# Designing a minibinder for nucleoid-associated protein D6760_09135

The target is the bacterial nucleoid-associated protein D6760_09135, or possibly one domain of it.

Target sequence: MPEPGLLDMVKQARDLQKKMNKVQKRIAKTEITANAGGGMVTAVVNGNLEVKRVSIEPDLVRGGDVRMIEDLVRSALNAAIKKAQDLMAEEMKQVTGGMKIPGLF

Starting binder sequence: SEAELRAQVASLDAAVRSGDRSPAKFKEIEAKVTAILDEVEELARSGGAPEETLRPALIRAVQLLERAILTPPKLFPNQ

Computed backbone of the complex, before any changes:
């Protein structure tokens, strides 16, 4: 297959930009849930990595171990963030896998 | 001009490196990518810059957009 001309590459880049922006906007609104401590802490983030909710089991609070609560919240949030990043990367890979700009990806 | 294109790519790079991933920043980044694509197309049609200069700028702009989408914001900034 002959190499595309520069103007054809610009058209492909514009299409890729539109697809990338569409994926980003869709995933930014998607909520991702993760747990820590066997479900004692639940974190929900979106694909924009905004924290939407943190839920803590009342029994964990009643135990009064502030460091444990802090550790489980951090763990749940980090797990939710990792899942969100993996989702964005997976969706973006499908967008870039069809790209035919030499040297790109 | 080639100098303008180089400045546009540097400006996009700085915006991406800022670490700001708010919707407003993404809109800014999108606009910067569009401006670079427009400049590459204009220079290509006018013969105002060689292809070996324009092609890397085009690729760089798309790569920077992808990086912005895939690179997380700073969620826990240094205290």
């Amino acid at each position: 297959m002959p190499e595309p001309g520069l103007l054809d590459m610009v058209k492909q880049a514009r299409d890729l930009q539109k697809k990338m922006n569409k994926v980003q906007k869709r995933i930014a609104k998607t909520e991702i849930t993760a747990n820590a401590g066997g479900g004692m802490v639940t974190a929900v983030v979106n694909g924009n990595l905004e924290v939407k909710r943190v839920s803590i089991e009342p029994d964990l609070v009643r135990g009064g171990d502030v460091r444990m609560i802090e550790d489980l919240v951090r763990s749940a949030l980090n797990a939710a963030i990792k899942k969100a990043q993996d989702l964005m990367a997976e969706e973006m890979k499908q967008v870039t896998g069809g790209m035919k700009i030499p040297g790109l990806f | 001009s080639e100098a303008e294109l180089r400045a546009q790519v540097a400006s996009l790079d700085a915006a991406v490196r800022s670490g700001d991933r708010s919707p407003a920043k993404f809109k800014e980044i999108e606009a910067k990518v569009t401006a670079i694509l427009d400049e590459v197309e204009e220079l290509a049609r006018s013969g105002g810059a060689p292809e070996e200069t324009l092609r890397p700028a085009l690729i760089r702009a798309v790569q920077l957009l992808e990086r912005a989408i895939l690179t997380p914001p700073k969620l826990f900034p240094n205290q």

All structures and outcomes described here are computed predictions, and none has been tested in the laboratory.

## Around target Gln17, Asn21 and Gln24

The first candidate mutates Leu65 to Gln in binder helix 3, which is predicted to be beneficial. The leucine lies against target Gln17 and Met20. Glutamine keeps these contacts and adds a hydrogen bond to target Asn21, so its amide seems well suited to this partly polar patch. The candidate becomes the incumbent, the best design so far and the basis for further mutations.

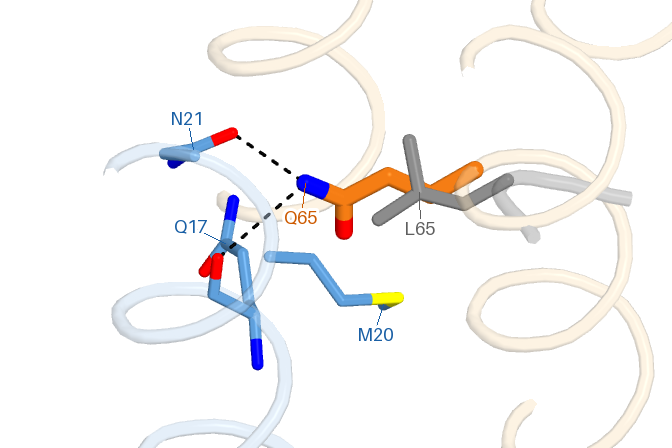
Leu65 to Gln beside target Gln17, Met20 and Asn21, with the old side chain in gray, the new one in orange and target residues in blue. In every panel, a dashed line is a polar contact in that particular model; the discussion ignores those that don't recur across predictions.

Pairing Phe26 to Leu in helix 2 with Pro73 to Glu in the loop after helix 3 is predicted to be neutral. Leucine meets target Gln24 as the ring did, suggesting that this contact needs no aromatic group. Glu73 gives up the proline's contact with target Leu49, while binder Gln65 gains a hydrogen bond to target Gln17. Neither mutation is kept.

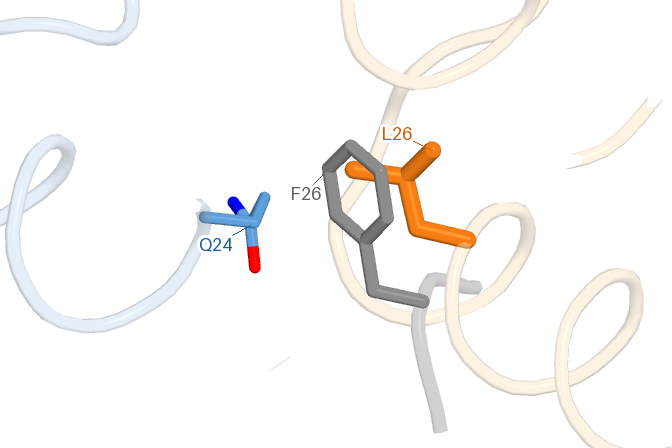
Phe26 to Leu, shown with target Gln24.

The next candidate combines Phe26 to Glu with Thr34 to Ser, and the calculation is indifferent to it. Glu26 hydrogen-bonds to target Gln24 where phenylalanine simply rested against it. Ser34 retains a hydroxyl, and with it the threonine's hydrogen bond to target Gln17. Binder Glu66 also reaches target Thr96, but the incumbent stands.

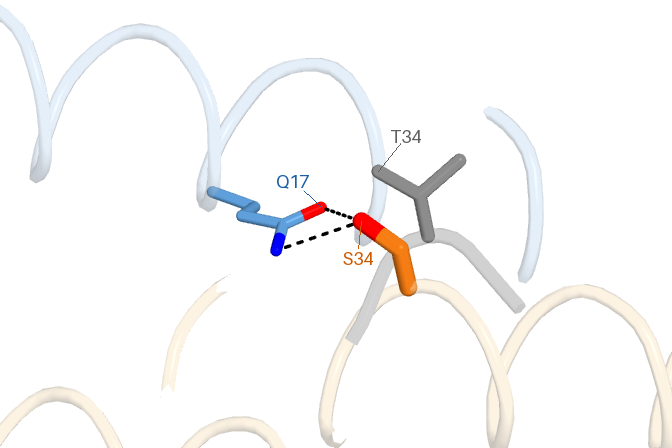
Thr34 to Ser, shown with target Gln17.

## Along binder helices 2 and 3

Arg45 to Trp and Leu54 to Glu, made together, are predicted to be neutral. Tryptophan extends the arginine's contact with target Leu7 to target Pro2, and Glu54 still meets target Leu6. Neighboring binder residues pick up contacts too. Added hydrophobic surface may be offset by placing a charge beside a leucine, although the pair cannot show this. Both are set aside.

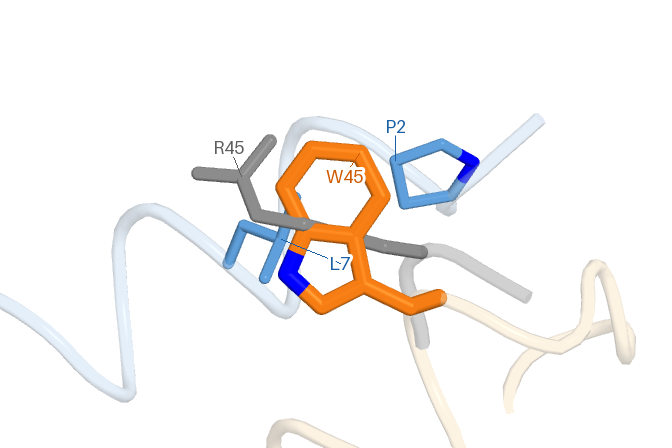
Arg45 to Trp, shown with target Pro2 and Leu7.

Mutating Val33 to Gln and Gln63 to Phe is likewise neither favored nor disfavored. Gln33 adds a hydrogen bond to target Gln17, which the valine only touches. Phenylalanine cannot make the hydrogen bond from Gln63 to the backbone of target Leu104, and finds no lasting partner. Gain and loss may cancel, and the incumbent is unchanged.

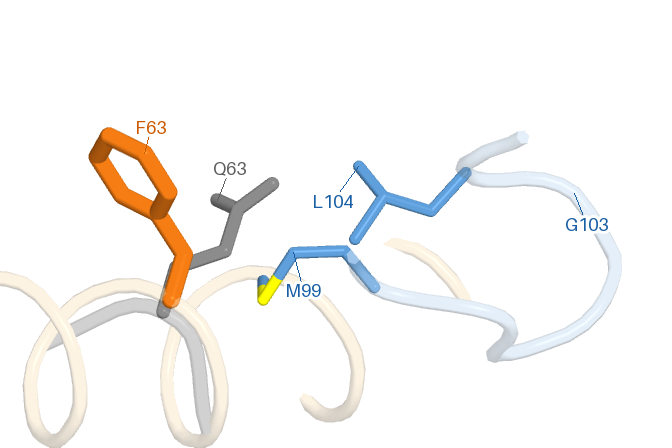
Gln63 to Phe, shown with target Met99, Gly103 and Leu104.

A candidate carrying Glu30 to Ile and Leu70 to Phe is predicted to be deleterious. Isoleucine preserves the backbone hydrogen bond to target Gln17 but cannot replace the glutamate's hydrogen bond to target Asn21. Leu70 fits against target Met88, Ala89 and Met92, whereas the larger ring touches Val23 and Met92. Binder Gln65 also loses its bond to target Asn21, and binder Ile69 its contact with target Met92. Either mutation could be responsible, and both are discarded.

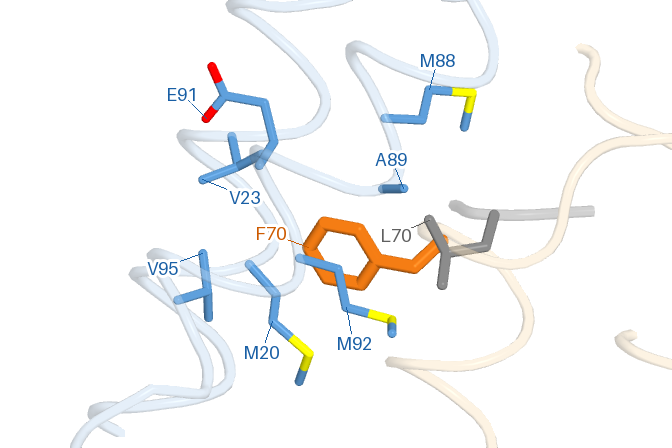
Leu70 to Phe, shown with target Met20, Val23, Met88, Ala89, Glu91, Met92 and Val95.

Shortening Glu41 to Asp is predicted to make no appreciable difference. Aspartate carries the same charge and maintains both the salt bridge to target Arg14 and the contact with target Val10. The incumbent keeps its glutamate.

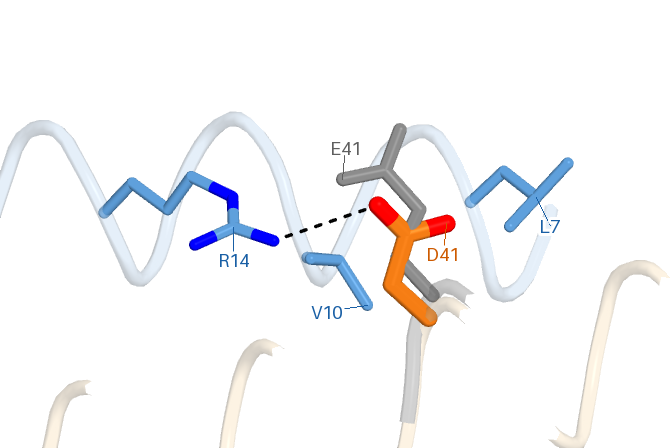
Glu41 to Asp, shown with target Leu7, Val10 and Arg14.

## Helix 2 and the loop after helix 3

The combination of Glu30 to Tyr and Glu41 to Asn is favored by the calculation. Tyrosine keeps the backbone hydrogen bond to target Gln17 and lies against both Gln17 and Asn21 of the target. Asn41 still touches target Val10 but, being uncharged, loses the salt bridge to target Arg14. The hydrogen bonds from binder positions 30 and 65 to target Asn21 also disappear. The ring's broader contact may outweigh these losses, but neither mutation is tested alone. Both enter the new incumbent.

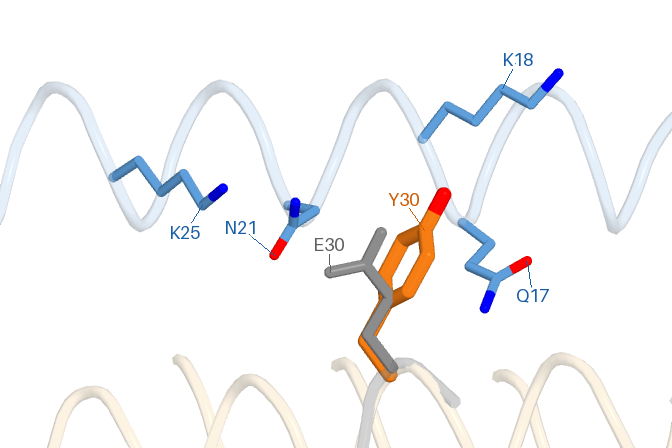
Glu30 to Tyr, shown with target Gln17, Lys18, Asn21 and Lys25.

Leu70 to Ala together with Pro72 to Phe is predicted to be neutral. Alanine retains only target Met92 from the leucine's hydrophobic patch. Phe72, replacing a proline that hardly reaches the target, spreads across target Asn48, Leu49, Gln85 and Met88. Binder Arg21 gains hydrogen bonding to target Asn48, and binder Gln63 to the backbone of target Gly103. These additions may only repay what the shorter side chain gives up, and the candidate is not adopted.

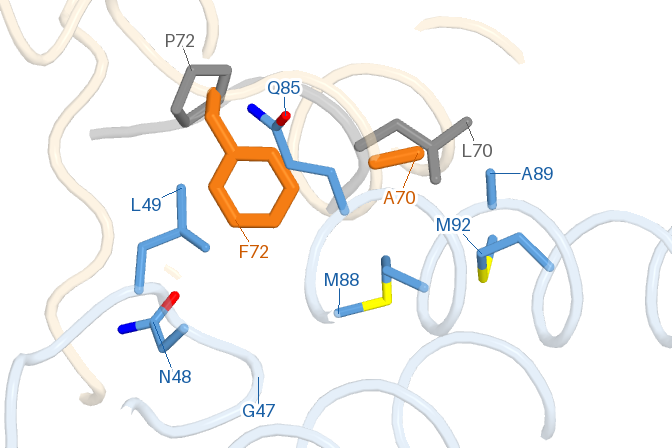
Pro72 to Phe and Leu70 to Ala, shown with target Gly47, Asn48, Leu49, Gln85, Met88, Ala89 and Met92.

Phe26 to His, on its own, is neutral in the calculation. The smaller, more polar ring still rests against target Gln24, while binder Ile69 loses contact with target Met88. Position 26 again appears tolerant, and the incumbent remains.

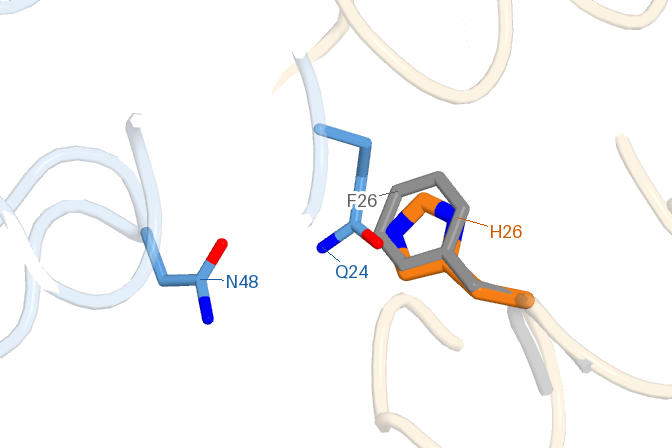
Phe26 to His, shown with target Gln24 and Asn48.

## Across the target helix from Val10 to Lys25

Changing Leu37 to Trp and Gln63 to Val is predicted to be strongly deleterious. The calculation can no longer place the binder reliably, so the new contacts are unknown. In the incumbent, Leu37 sits against target Ala13 and Arg14, and Gln63 bonds to the backbone of target Leu104. An earlier neutral candidate also lost that bond, which casts suspicion on the bulky tryptophan without proving it the cause. The pair is rejected.

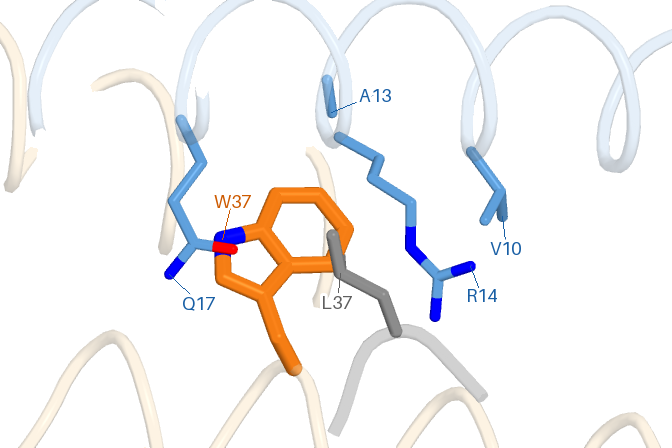
Leu37 to Trp, shown with target Val10, Ala13, Arg14 and Gln17.

Phe26 to His returns alongside Lys27 to Asp, and the pair is predicted to be beneficial. His26 preserves the contact with target Gln24. Lys27 has no stable partner on the target, whereas aspartate reverses its charge and forms a salt bridge with target Lys25. Because His26 alone is neutral in the same incumbent, the gain most likely comes from Asp27. Both mutations are carried forward.

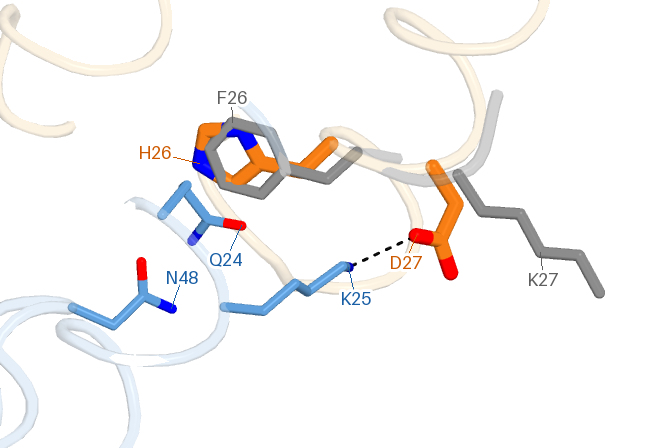
Phe26 to His and Lys27 to Asp, shown with target Gln24, Lys25 and Asn48.

The calculation disfavors the next candidate, Val33 to Asn with Val40 to Thr. Asn33 touches target Gln17 as valine does, and position 40 remains only marginally in contact. Elsewhere, binder Leu37 gains target Gln17, but binder Glu66 loses target Met20 and binder Leu70 loses target Ala89. The contacts at the mutated sites explain little; replacing two nonpolar side chains with polar ones may subtly shift the helices. Both valines stay.

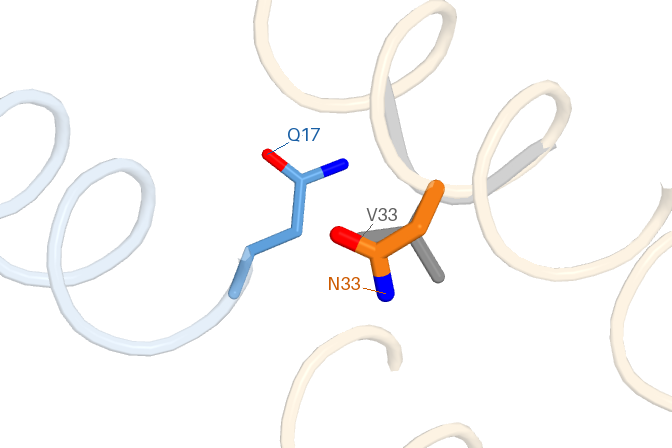
Val33 to Asn, shown with target Gln17.

Leu37 to Lys, combined with Gln65 to Asn, is strongly disfavored. No reliable binding arrangement emerges. Lysine would bring a positive charge to the leucine's place beside target Ala13 and Arg14. Asparagine may be too short to reproduce the hydrogen bond that Gln65 now makes to the backbone of target Gln17, or its contact with target Met20. Either could matter, and the incumbent is retained.

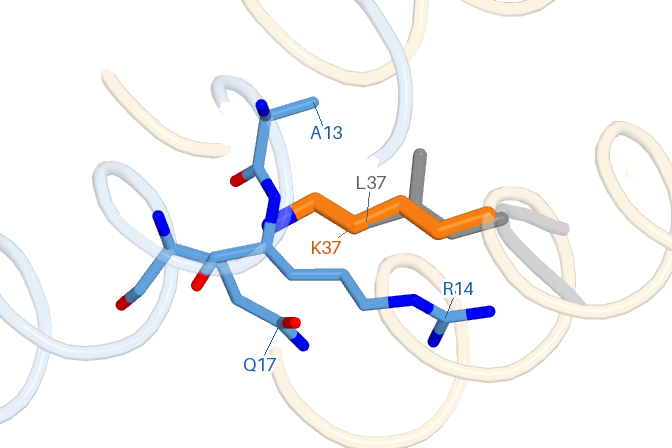
Leu37 to Lys, with the variant laid onto the earlier design's pose beside target Ala13, Arg14 and Gln17.

## The helix ends and the adjoining loop

Trimming Ile69 to Val is predicted to be deleterious. Isoleucine bridges target Met20, Gln24, Met88 and Met92. Valine, one carbon smaller, no longer reaches Met20, suggesting that this largely hydrophobic site needs to be filled. Isoleucine is kept.

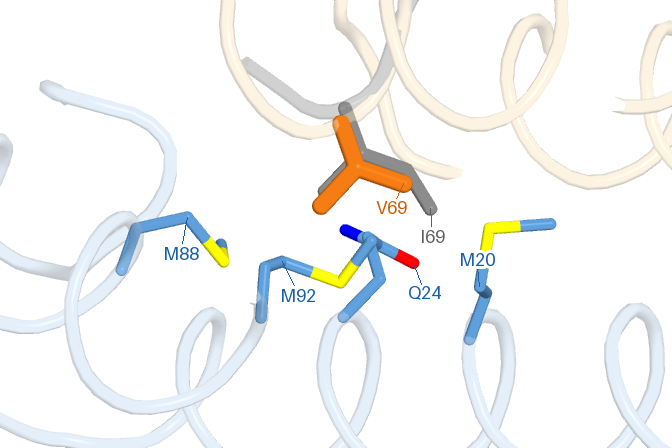
Ile69 to Val, shown with target Met20, Gln24, Met88 and Met92.

For Leu70 to Pro, the prediction is strongly deleterious. Position 70 leaves target Met88, Ala89 and Met92 for Asn48, and binder Thr71 moves against target Leu49, Gln85 and Met88. Binder Ile59 loses target Leu104, while binder Glu66 loses target Met92 and Phe105. Proline lacks the backbone NH that a helix uses for hydrogen bonding, so it probably distorts the end of helix 3. The mutation is dropped.

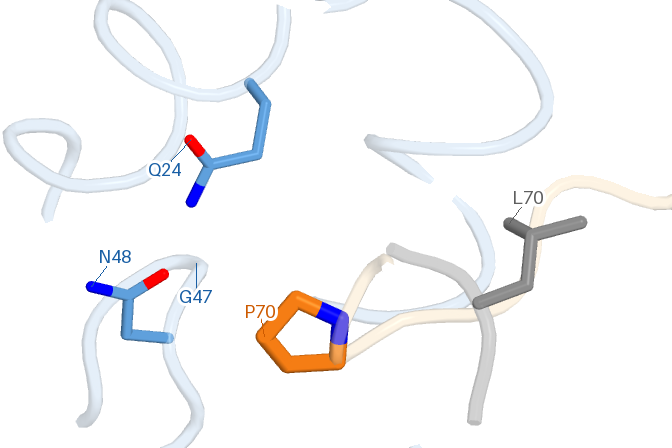
Leu70 to Pro, with the old binder laid onto the new pose beside target Gln24, Gly47 and Asn48.

Ala44 to Gly comes out neutral in the calculation. Removing the methyl group reduces the contact with target Leu6, leaving glycine just within reach of Leu6 and Leu7. This peripheral contact seems to contribute little, and the incumbent keeps alanine.

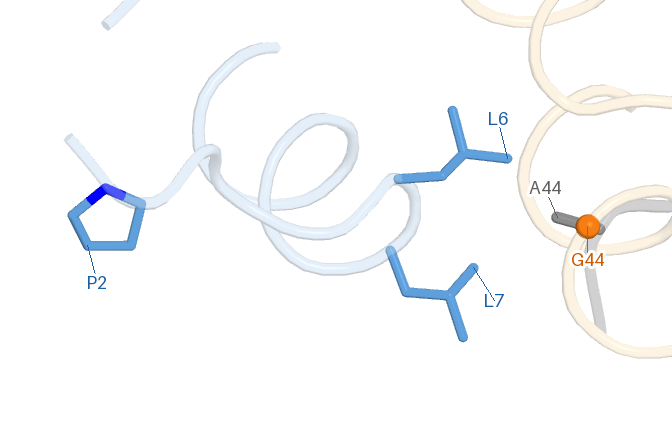
Ala44 to Gly, shown with target Pro2, Leu6 and Leu7.

Mutating Pro73 to Phe is disfavored by the calculation. Both side chains merely graze target Leu49, so the contacts do not explain the result. Proline is retained.

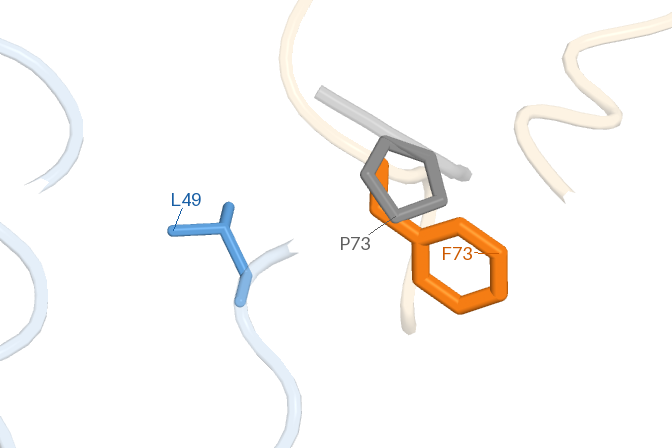
Pro73 to Phe, shown with target Leu49.

## What the target asks of a binder

The best design overall carries Phe26 to His, Lys27 to Asp, Glu30 to Tyr, Glu41 to Asn and Leu65 to Gln. The calculation strongly favors it over the starting binder and models its interface with confidence.

Final binder sequence: SEAELRAQVASLDAAVRSGDRSPAKHDEIYAKVTAILDEVNELARSGGAPEETLRPALIRAVQLQERAILTPPKLFPNQ

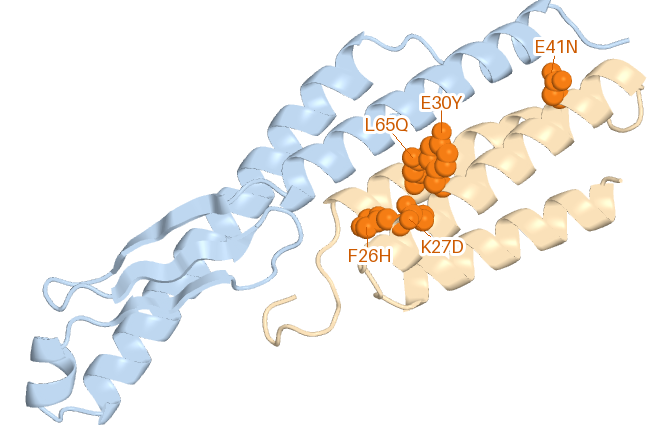
The final complex, with the target in pale blue, the binder in pale orange and side chains that differ from the start as orange spheres.

The predictions favor a hydrophobic core supplied by two binder helices. Leu37 sits against target Ala13 and Arg14, while Ile69 and Leu70 cover the patch around target Met20, Met88 and Met92. Binder Leu58, Ile59 and Val62, never mutated here, extend the nonpolar surface across target Met9, Ala13, Leu16, Leu104 and Phe105.

Beside that core, the predictions favor side chains matched to the target's polar groups: glutamine at binder position 65 near target Gln17, and aspartate at 27 opposite target Lys25. Tyrosine at 30, lying over target Gln17 and Asn21, is favored in combination with asparagine at 41. Binder Thr34 and Asp38 continue to pair with target Gln17 and Arg14, respectively, and positions 26 and 44 appear tolerant.

The calculation argues against shortening Ile69, putting proline at 70 or putting phenylalanine at 73. Bulky or positively charged residues at 37, and polar replacements for Val33 and Val40 together, also deserve caution, although that evidence comes only from paired mutations. Extra contacts alone do not ensure better predicted binding, especially when they come at the expense of the existing hydrophobic fit.